Interviewer: What is the target?

Designer: A cation transporter dimerization domain-containing protein from an uncultured Pseudoalteromonas species, possibly just one domain of it. The site is mainly two helical stretches, with a little neighbouring loop. Every structure and binding outcome here is predicted, not measured.

Interviewer: The target sequence is LMDKELPDEEKQSIFDIAKMHPDVHGVHGIRTRQGGKIKFIQMHLELDDDLSLIRAHNVADEVEKMIVDCFESEVDILIHLDPLSVVVKH

The starting binder, a nanobody, is QVQLQESGGGLVQAGGSLRLSCAASGTSDRINIAGWYRQAPGKERELVASILPRGLTNYADSVKGRFTISRDNAKNTVYLQMNSLKPEDTAVYYCAVSLLPLPYGSDSSFYWGQGTQVTVSS

Predicted starting complex, target first:
Amino acid sequence: LMDKELPDEEKQSIFDIAKMHPDVHGVHGIRTRQGGKIKFIQMHLELDDDLSLIRAHNVADEVEKMIVDCFESEVDILIHLDPLSVVVKH
Amino acid sequence: QVQLQESGGGLVQAGGSLRLSCAASGTSDRINIAGWYRQAPGKERELVASILPRGLTNYADSVKGRFTISRDNAKNTVYLQMNSLKPEDTAVYYCAVSLLPLPYGSDSSFYWGQGTQVTVSS
């Protein structure tokens, strides 16, 4: 399960889709793998500290929907939400 | 050097239509993902419509059924057809595109147009 990442073009699309959302200020930690017919995607979205829990949840759902729609295969996605104030410069 | 040229904005009466265009030049790379954003004075920028690599489209609830995003890959151009326009649609509209191939993870993954004013009078 660890031996195949998604193609670079698909990884770029995942990044671009997440960054399209106006409430997403940054994206990092994208990890991907192909497990049979399922694409596994993990990422961190950097959001304003000021967002309510409900709004932050909706942002994640909106991003997830767009990523799932981008792929014809089944997608298992885990989105971690990082408030900007806790994002470490890398 | 990639350049985006937006066109098609202007003044229109409520109920009217406009078609915005966004042409990418200075590159042989093709558009991967594109979006149209708008920003009215004193408001946050919002994503109005997007088109994804497989041609899937997404729309803000406020424009569903009235706006259609499309693209012409031969011309490296993205369009926004805006029908049944309302005064609330008044804003500066911006095109943003990503091109393939681009460096993964770059903060400059999207190219932005200059903005085109759309004004809908009642």

Numbering each chain sequentially, with no antibody scheme, how do they meet?

Designer: The binder's Ile33, Leu47, Leu52 and Phe110 cover a hydrophobic patch formed by target Ile17, Met20, Pro22, Met66 and Cys70. Its CDR3 also reaches the more polar surface around target Gln12 and Asp16. Each mutant is compared with the parent sequence, meaning the best design up to then.

Interviewer: With histidine in place of the binder's Ile33 and arginine in place of Leu102, how well does it bind?

Designer: Probably far less well. Ile33, in CDR1, rests against target Ser13, Asp16, Ile17 and Met20, while Leu102, in CDR3, only grazes target Gln12. The mutant has no reliable docking position. A polar ring may suit that greasy spot poorly, though the two mutations can't be separated.

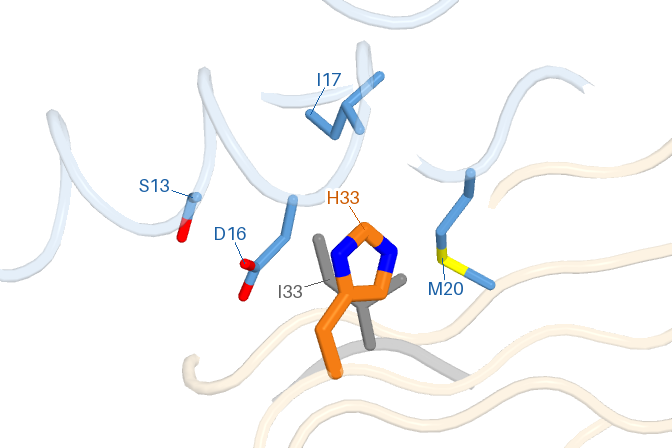
Histidine in place of Ile33 near target Ser13, Asp16, Ile17 and Met20, with the old side chain gray, the new one orange and target residues blue. Only one of the repeated predictions is pictured each time, with dashes for its possible hydrogen bonds; some don't hold up in repeat predictions, and the text doesn't count them.

Interviewer: How would you rate arginine in place of Ile33, asparagine in place of Leu52 and proline in place of Gly105 for affinity?

Designer: Strongly negative, most likely. Leu52, in CDR2, lies on target Ile17, Met66 and Cys70, and Gly105, in CDR3, brushes Gln12 and Phe15. No convincing complex emerges. Two hydrophobic contacts turn polar, which could explain it, but proline may also distort the loop.

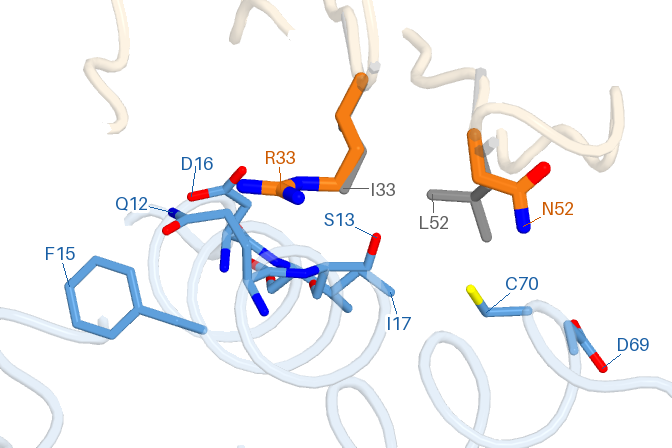
Arginine in place of Ile33 and asparagine in place of Leu52, overlaid on the parent's pose near target Asp16, Ile17 and Cys70.

Interviewer: Would threonine in place of Ser109 outcompete the parent sequence?

Designer: Plausibly not; they're predicted to be evenly matched, so the parent stays. This CDR3 serine skims target Gln12, Phe15 and Asp16. Threonine makes no lasting contact, although the binder's Leu102 settles against Gln12. Little seems to depend on the extra methyl group.

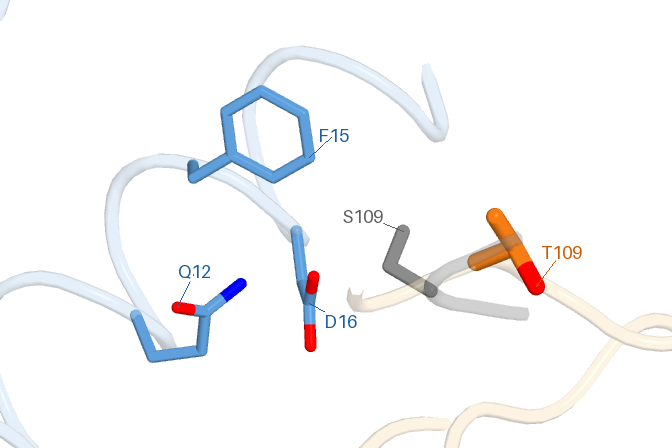
Threonine in place of Ser109, with target Gln12, Phe15 and Asp16.

Interviewer: Does valine in place of Phe110 enhance binding?

Designer: No, predicted binding is diminished. The CDR3 phenylalanine spreads over target Asp16, Lys19 and Met20, and with valine the binder's placement becomes uncertain. Valine is hydrophobic too, but presumably too short to cover the methionine.

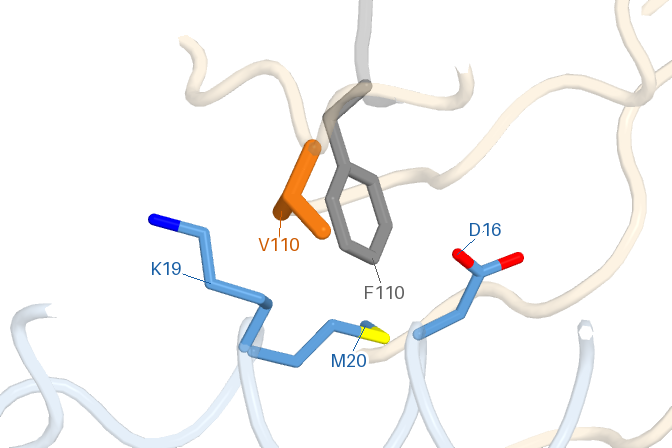
Valine in place of Phe110, with target Asp16, Lys19 and Met20.

Interviewer: How does it bind with tyrosine in place of Asn32, phenylalanine in place of Gly105 and leucine in place of Phe110?

Designer: Probably about as well as before, so none is kept. Tyr32, in CDR1, preserves asparagine's hydrogen bond to target Ser13, and Phe105 makes a backbone hydrogen bond with Gln12. Leu110 touches only Met20, and elsewhere contacts are both gained and lost. Leucine may have enough reach, unless the other mutations are compensating.

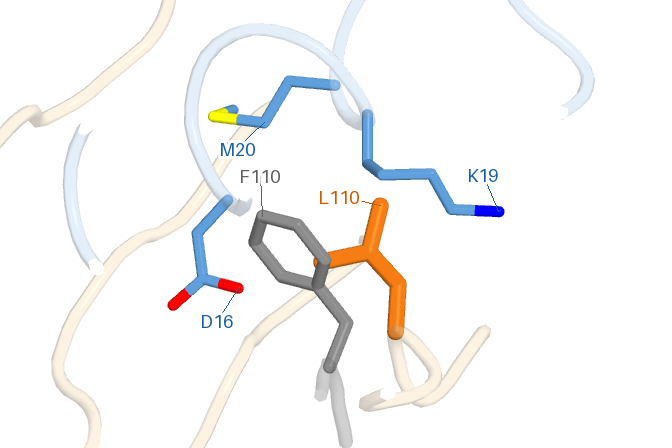
Leucine in place of Phe110, with target Asp16, Lys19 and Met20.

Interviewer: What's your rating for threonine in place of Arg54 with methionine in place of Tyr104?

Designer: Negative for affinity, most likely. Arg54, in CDR2, forms a salt bridge with target Glu72. Tyr104, in CDR3, lies against target Lys11, Phe15 and Ile30, with a backbone hydrogen bond to Gln12. The mutant can't be placed with confidence, and losing either the charge or the ring could be responsible.

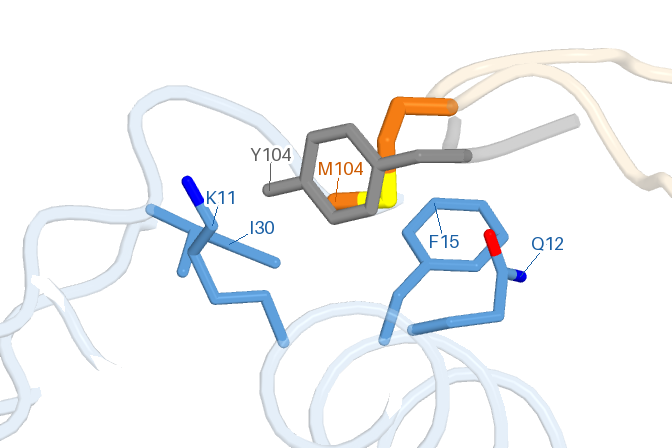
Methionine in place of Tyr104, with target Lys11, Gln12, Phe15 and Ile30.

Interviewer: Would aspartate in place of Phe110 beat the parent sequence?

Designer: No, it's predicted to lose badly. The ring's contacts with target Asp16, Lys19 and Met20 give way to no dependable arrangement at all. Aspartate removes the hydrophobic cover and puts a negative charge near Asp16, which may be why it fares worse than valine.

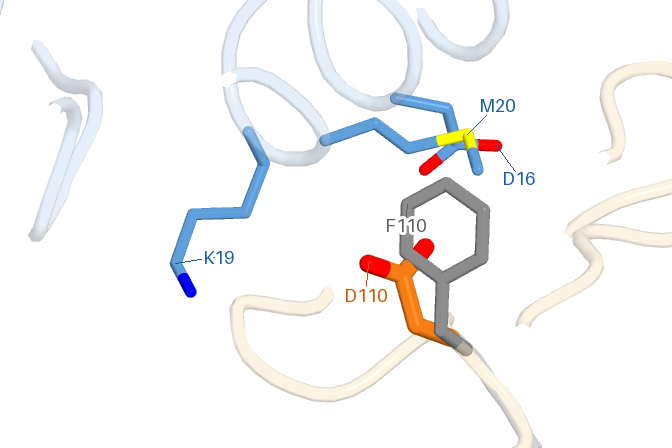
Aspartate in place of Phe110, with target Asp16, Lys19 and Met20.

Interviewer: Is binding enhanced by phenylalanine in place of Leu99?

Designer: Yes, in the prediction, and this becomes the parent sequence. Neither side chain at this CDR3 position holds a contact with the target. The binder's Gly105 gains a backbone hydrogen bond with target Gln12, while Tyr104 leaves target Ile30. The ring might support the loop's shape, but the contacts don't really explain the gain.

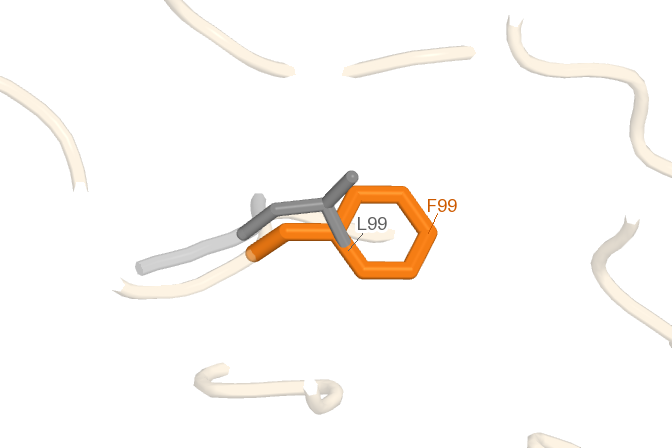
Phenylalanine in place of Leu99, with no target residue close enough to draw.

Interviewer: How well does it bind with tyrosine in place of Ile33, isoleucine in place of Leu102 and tyrosine in place of Pro103?

Designer: Probably much less well. In this parent, Ile33 touches target Ser13 and Met20, Leu102 leans on Gln12, and neighbouring Pro103 just reaches it. The mutant finds no trustworthy fit. Tyrosine may be too bulky at 33, or CDR3 may miss its rigid proline.

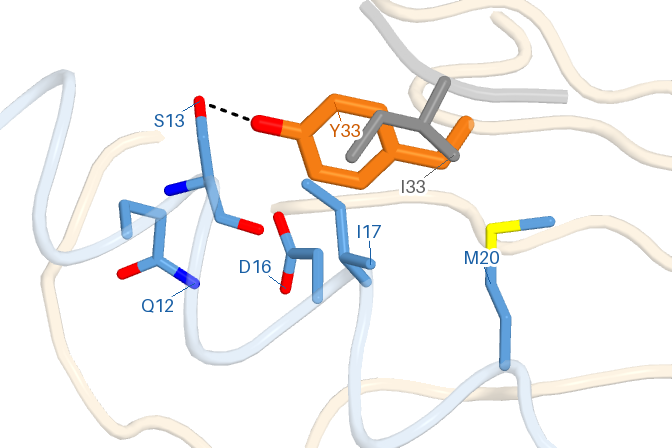
Tyrosine in place of Ile33, with target Gln12, Ser13, Asp16, Ile17 and Met20.

Interviewer: Is phenylalanine in place of Gly105, by itself, positive, negative or null for affinity?

Designer: Null, most likely, so glycine stays. The backbone hydrogen bond with target Gln12 persists. The new ring meets target Lys11 just as the binder's Tyr104 loses it, which looks like an even trade.

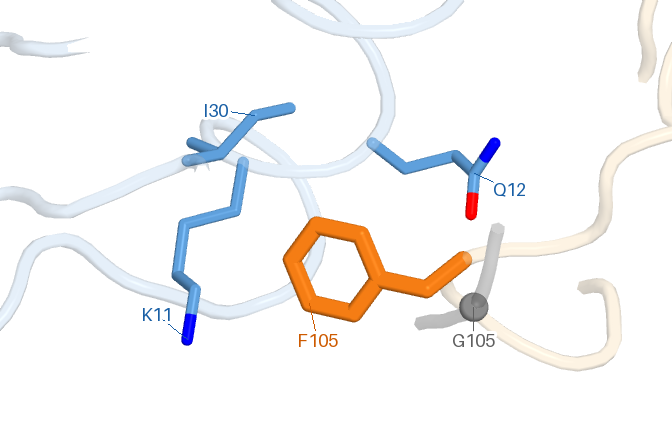
Phenylalanine in place of Gly105, with target Lys11, Gln12 and Ile30.

Interviewer: Would serine in place of Ile33, tryptophan in place of Ala34 and histidine in place of Gly105 outcompete the parent sequence?

Designer: No, the prediction has it losing. Ser33 hydrogen-bonds to target Asp16 instead of covering Ser13 and Met20. Trp34, like the alanine, hardly reaches Met20, and His105 loses the bond to Gln12. The binder shifts, gaining polar contacts through CDR1 while CDR2 gives up target Met66 and Glu72. Those gains apparently don't repay the losses.

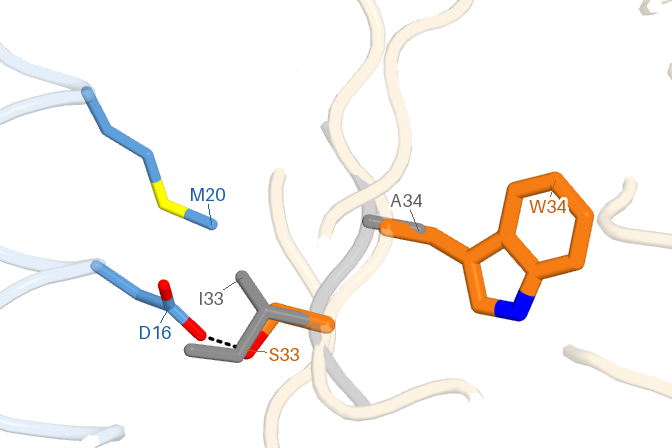
Serine in place of Ile33 and tryptophan in place of Ala34 near target Asp16 and Met20, with the parent overlaid on the mutant's pose.

Interviewer: Do isoleucine in place of Pro53 and lysine in place of Phe110 enhance binding?

Designer: No, it's expected to fall sharply. Pro53, in CDR2, contacts target Cys70, and Phe110 covers Asp16 and Met20. The mutant has no credible binding position. Lysine could in principle pair with Asp16, but charge seems a poor substitute for a ring here. Losing the proline may contribute too.

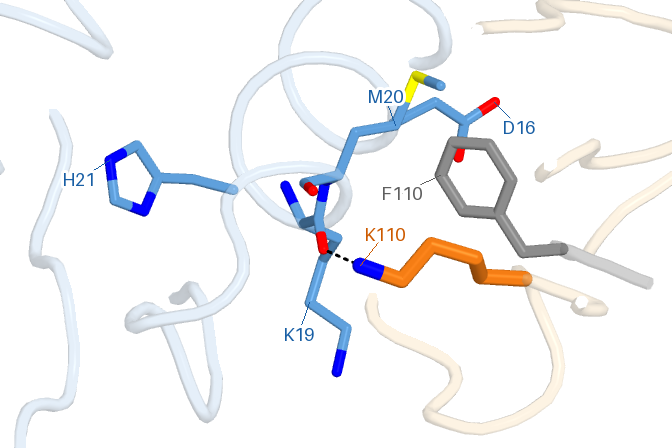
Lysine in place of Phe110, with target Asp16, Lys19, Met20 and His21.

Interviewer: How does it bind with phenylalanine in place of Leu52 and proline in place of Leu56?

Designer: Probably better than before, and both are carried forward. Leu52 touches target Ile17 and Met66 in this parent; phenylalanine extends to Asp69 and Cys70 as well. Position 56 moves from Asp69 to Cys70 and Glu72. The binder's Asn58 now meets Met66 and hydrogen-bonds to Asp69, though Arg54 loses its salt bridge. I infer that the pair seats CDR2 more fully on the hydrophobic patch.

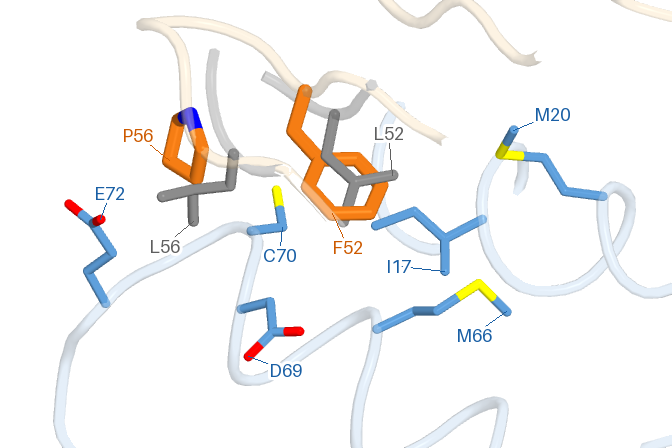
Phenylalanine in place of Leu52 and proline in place of Leu56, with target Ile17, Met66, Asp69, Cys70 and Glu72.

Interviewer: How do you rate serine in place of Arg30, histidine in place of Asn32 and phenylalanine in place of Gly105?

Designer: Positive for affinity, most likely, and all three join the parent sequence. In CDR1, Ser30 gives up arginine's salt bridge with target Glu9. His32 lies against Glu9 and hydrogen-bonds to Ser13, where asparagine bonded to Asp16. Phe105 meets target Phe15, a favorable pairing of aromatic rings. It made no clear difference alone in an earlier parent, so I can't single it out.

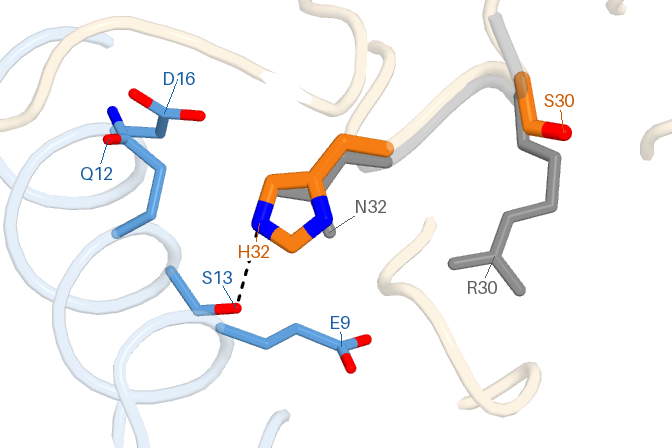
Histidine in place of Asn32 and serine in place of Arg30, with target Glu9, Gln12, Ser13 and Asp16.

Interviewer: Would serine in place of Pro56, isoleucine in place of Pro103 and glutamine in place of Tyr104 win against the parent sequence?

Designer: No, it's predicted to trail far behind. Ser56 trades contact with target Cys70 and Glu72 for a hydrogen bond to Asp69. Ile103 reaches Glu10 instead of grazing Gln12, and Gln104 loses tyrosine's hold on Gln12. The binder shifts, and its His32 and Ile33 lose their contacts with target Ser13. Removing two prolines and a ring may loosen both loops.

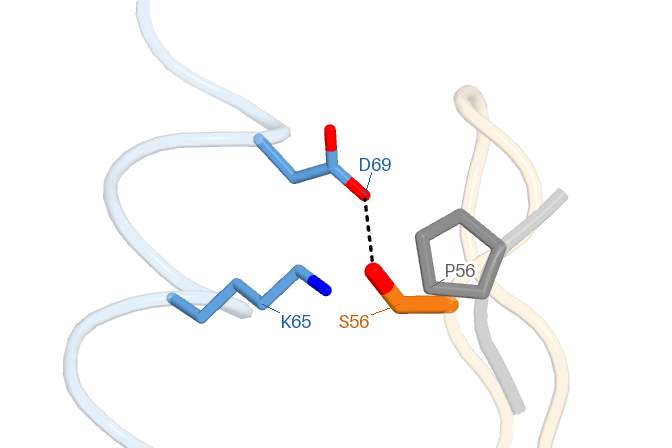
Serine in place of Pro56 near target Lys65 and Asp69, with the parent overlaid on the mutant's pose.

Interviewer: Is binding enhanced by serine in place of Leu100?

Designer: Yes, computed binding improves, and serine is kept. This CDR3 leucine presses on target Glu9, whereas serine only brushes Gln12. The binder's His32 gains contact with Gln12 and a bond to Ser13's backbone, and Phe99 gains a backbone bond with Gln12, though Ser109 loses one to Asp16. A smaller, polar residue may let its neighbours approach this polar surface.

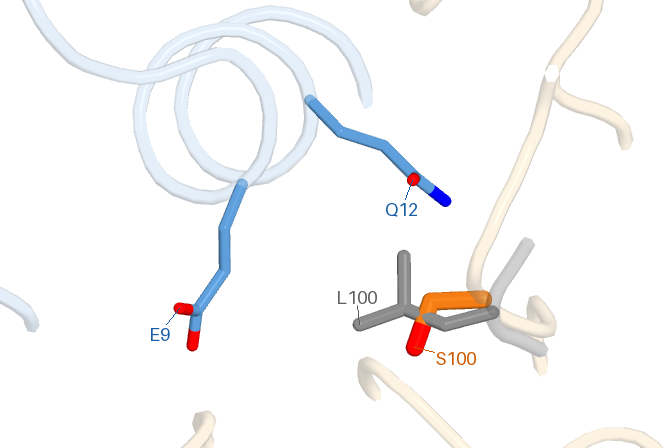
Serine in place of Leu100, with target Glu9 and Gln12.

Interviewer: Which design is best overall?

Designer: That one, with a confidently modelled interface and far better predicted binding than the start. It carries Ser30, His32, Phe52, Pro56, Phe99, Ser100 and Phe105, and reads QVQLQESGGGLVQAGGSLRLSCAASGTSDSIHIAGWYRQAPGKERELVASIFPRGPTNYADSVKGRFTISRDNAKNTVYLQMNSLKPEDTAVYYCAVSFSPLPYFSDSSFYWGQGTQVTVSS

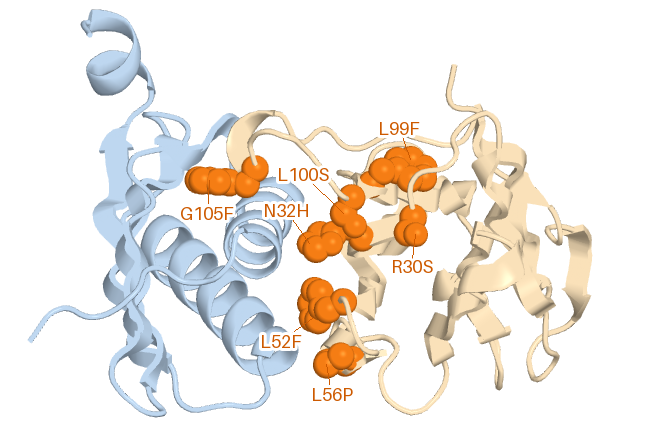
The final complex, with the target pale blue, the binder pale orange and side chains that differ from the start as orange spheres.

Interviewer: So what does this target want from a binder?

Designer: The predictions favor hydrophobic cover for target Ile17, Met20 and Met66, supplied by the binder's Ile33, Leu47, Phe52 and Phe110, with Pro56 against target Cys70. They also favor an aromatic ring near target Phe15, which Phe105 provides. Around that core, the binder's His32, Tyr37, Asn58, Ser98 and Ser108 hydrogen-bond to target Ser13, the Met20 backbone, Asp69, Asp16 and Gln12, and Arg54 now pairs with target Glu9. Single mutations support phenylalanine at binder position 99 and a small polar residue at 100.

The predictions disfavor short or charged side chains at binder position 110. Every mutant replacing Ile33 or Tyr104 also fares worse, though always alongside other mutations. Extra polar contacts are not expected to make up for uncovering the hydrophobic patch.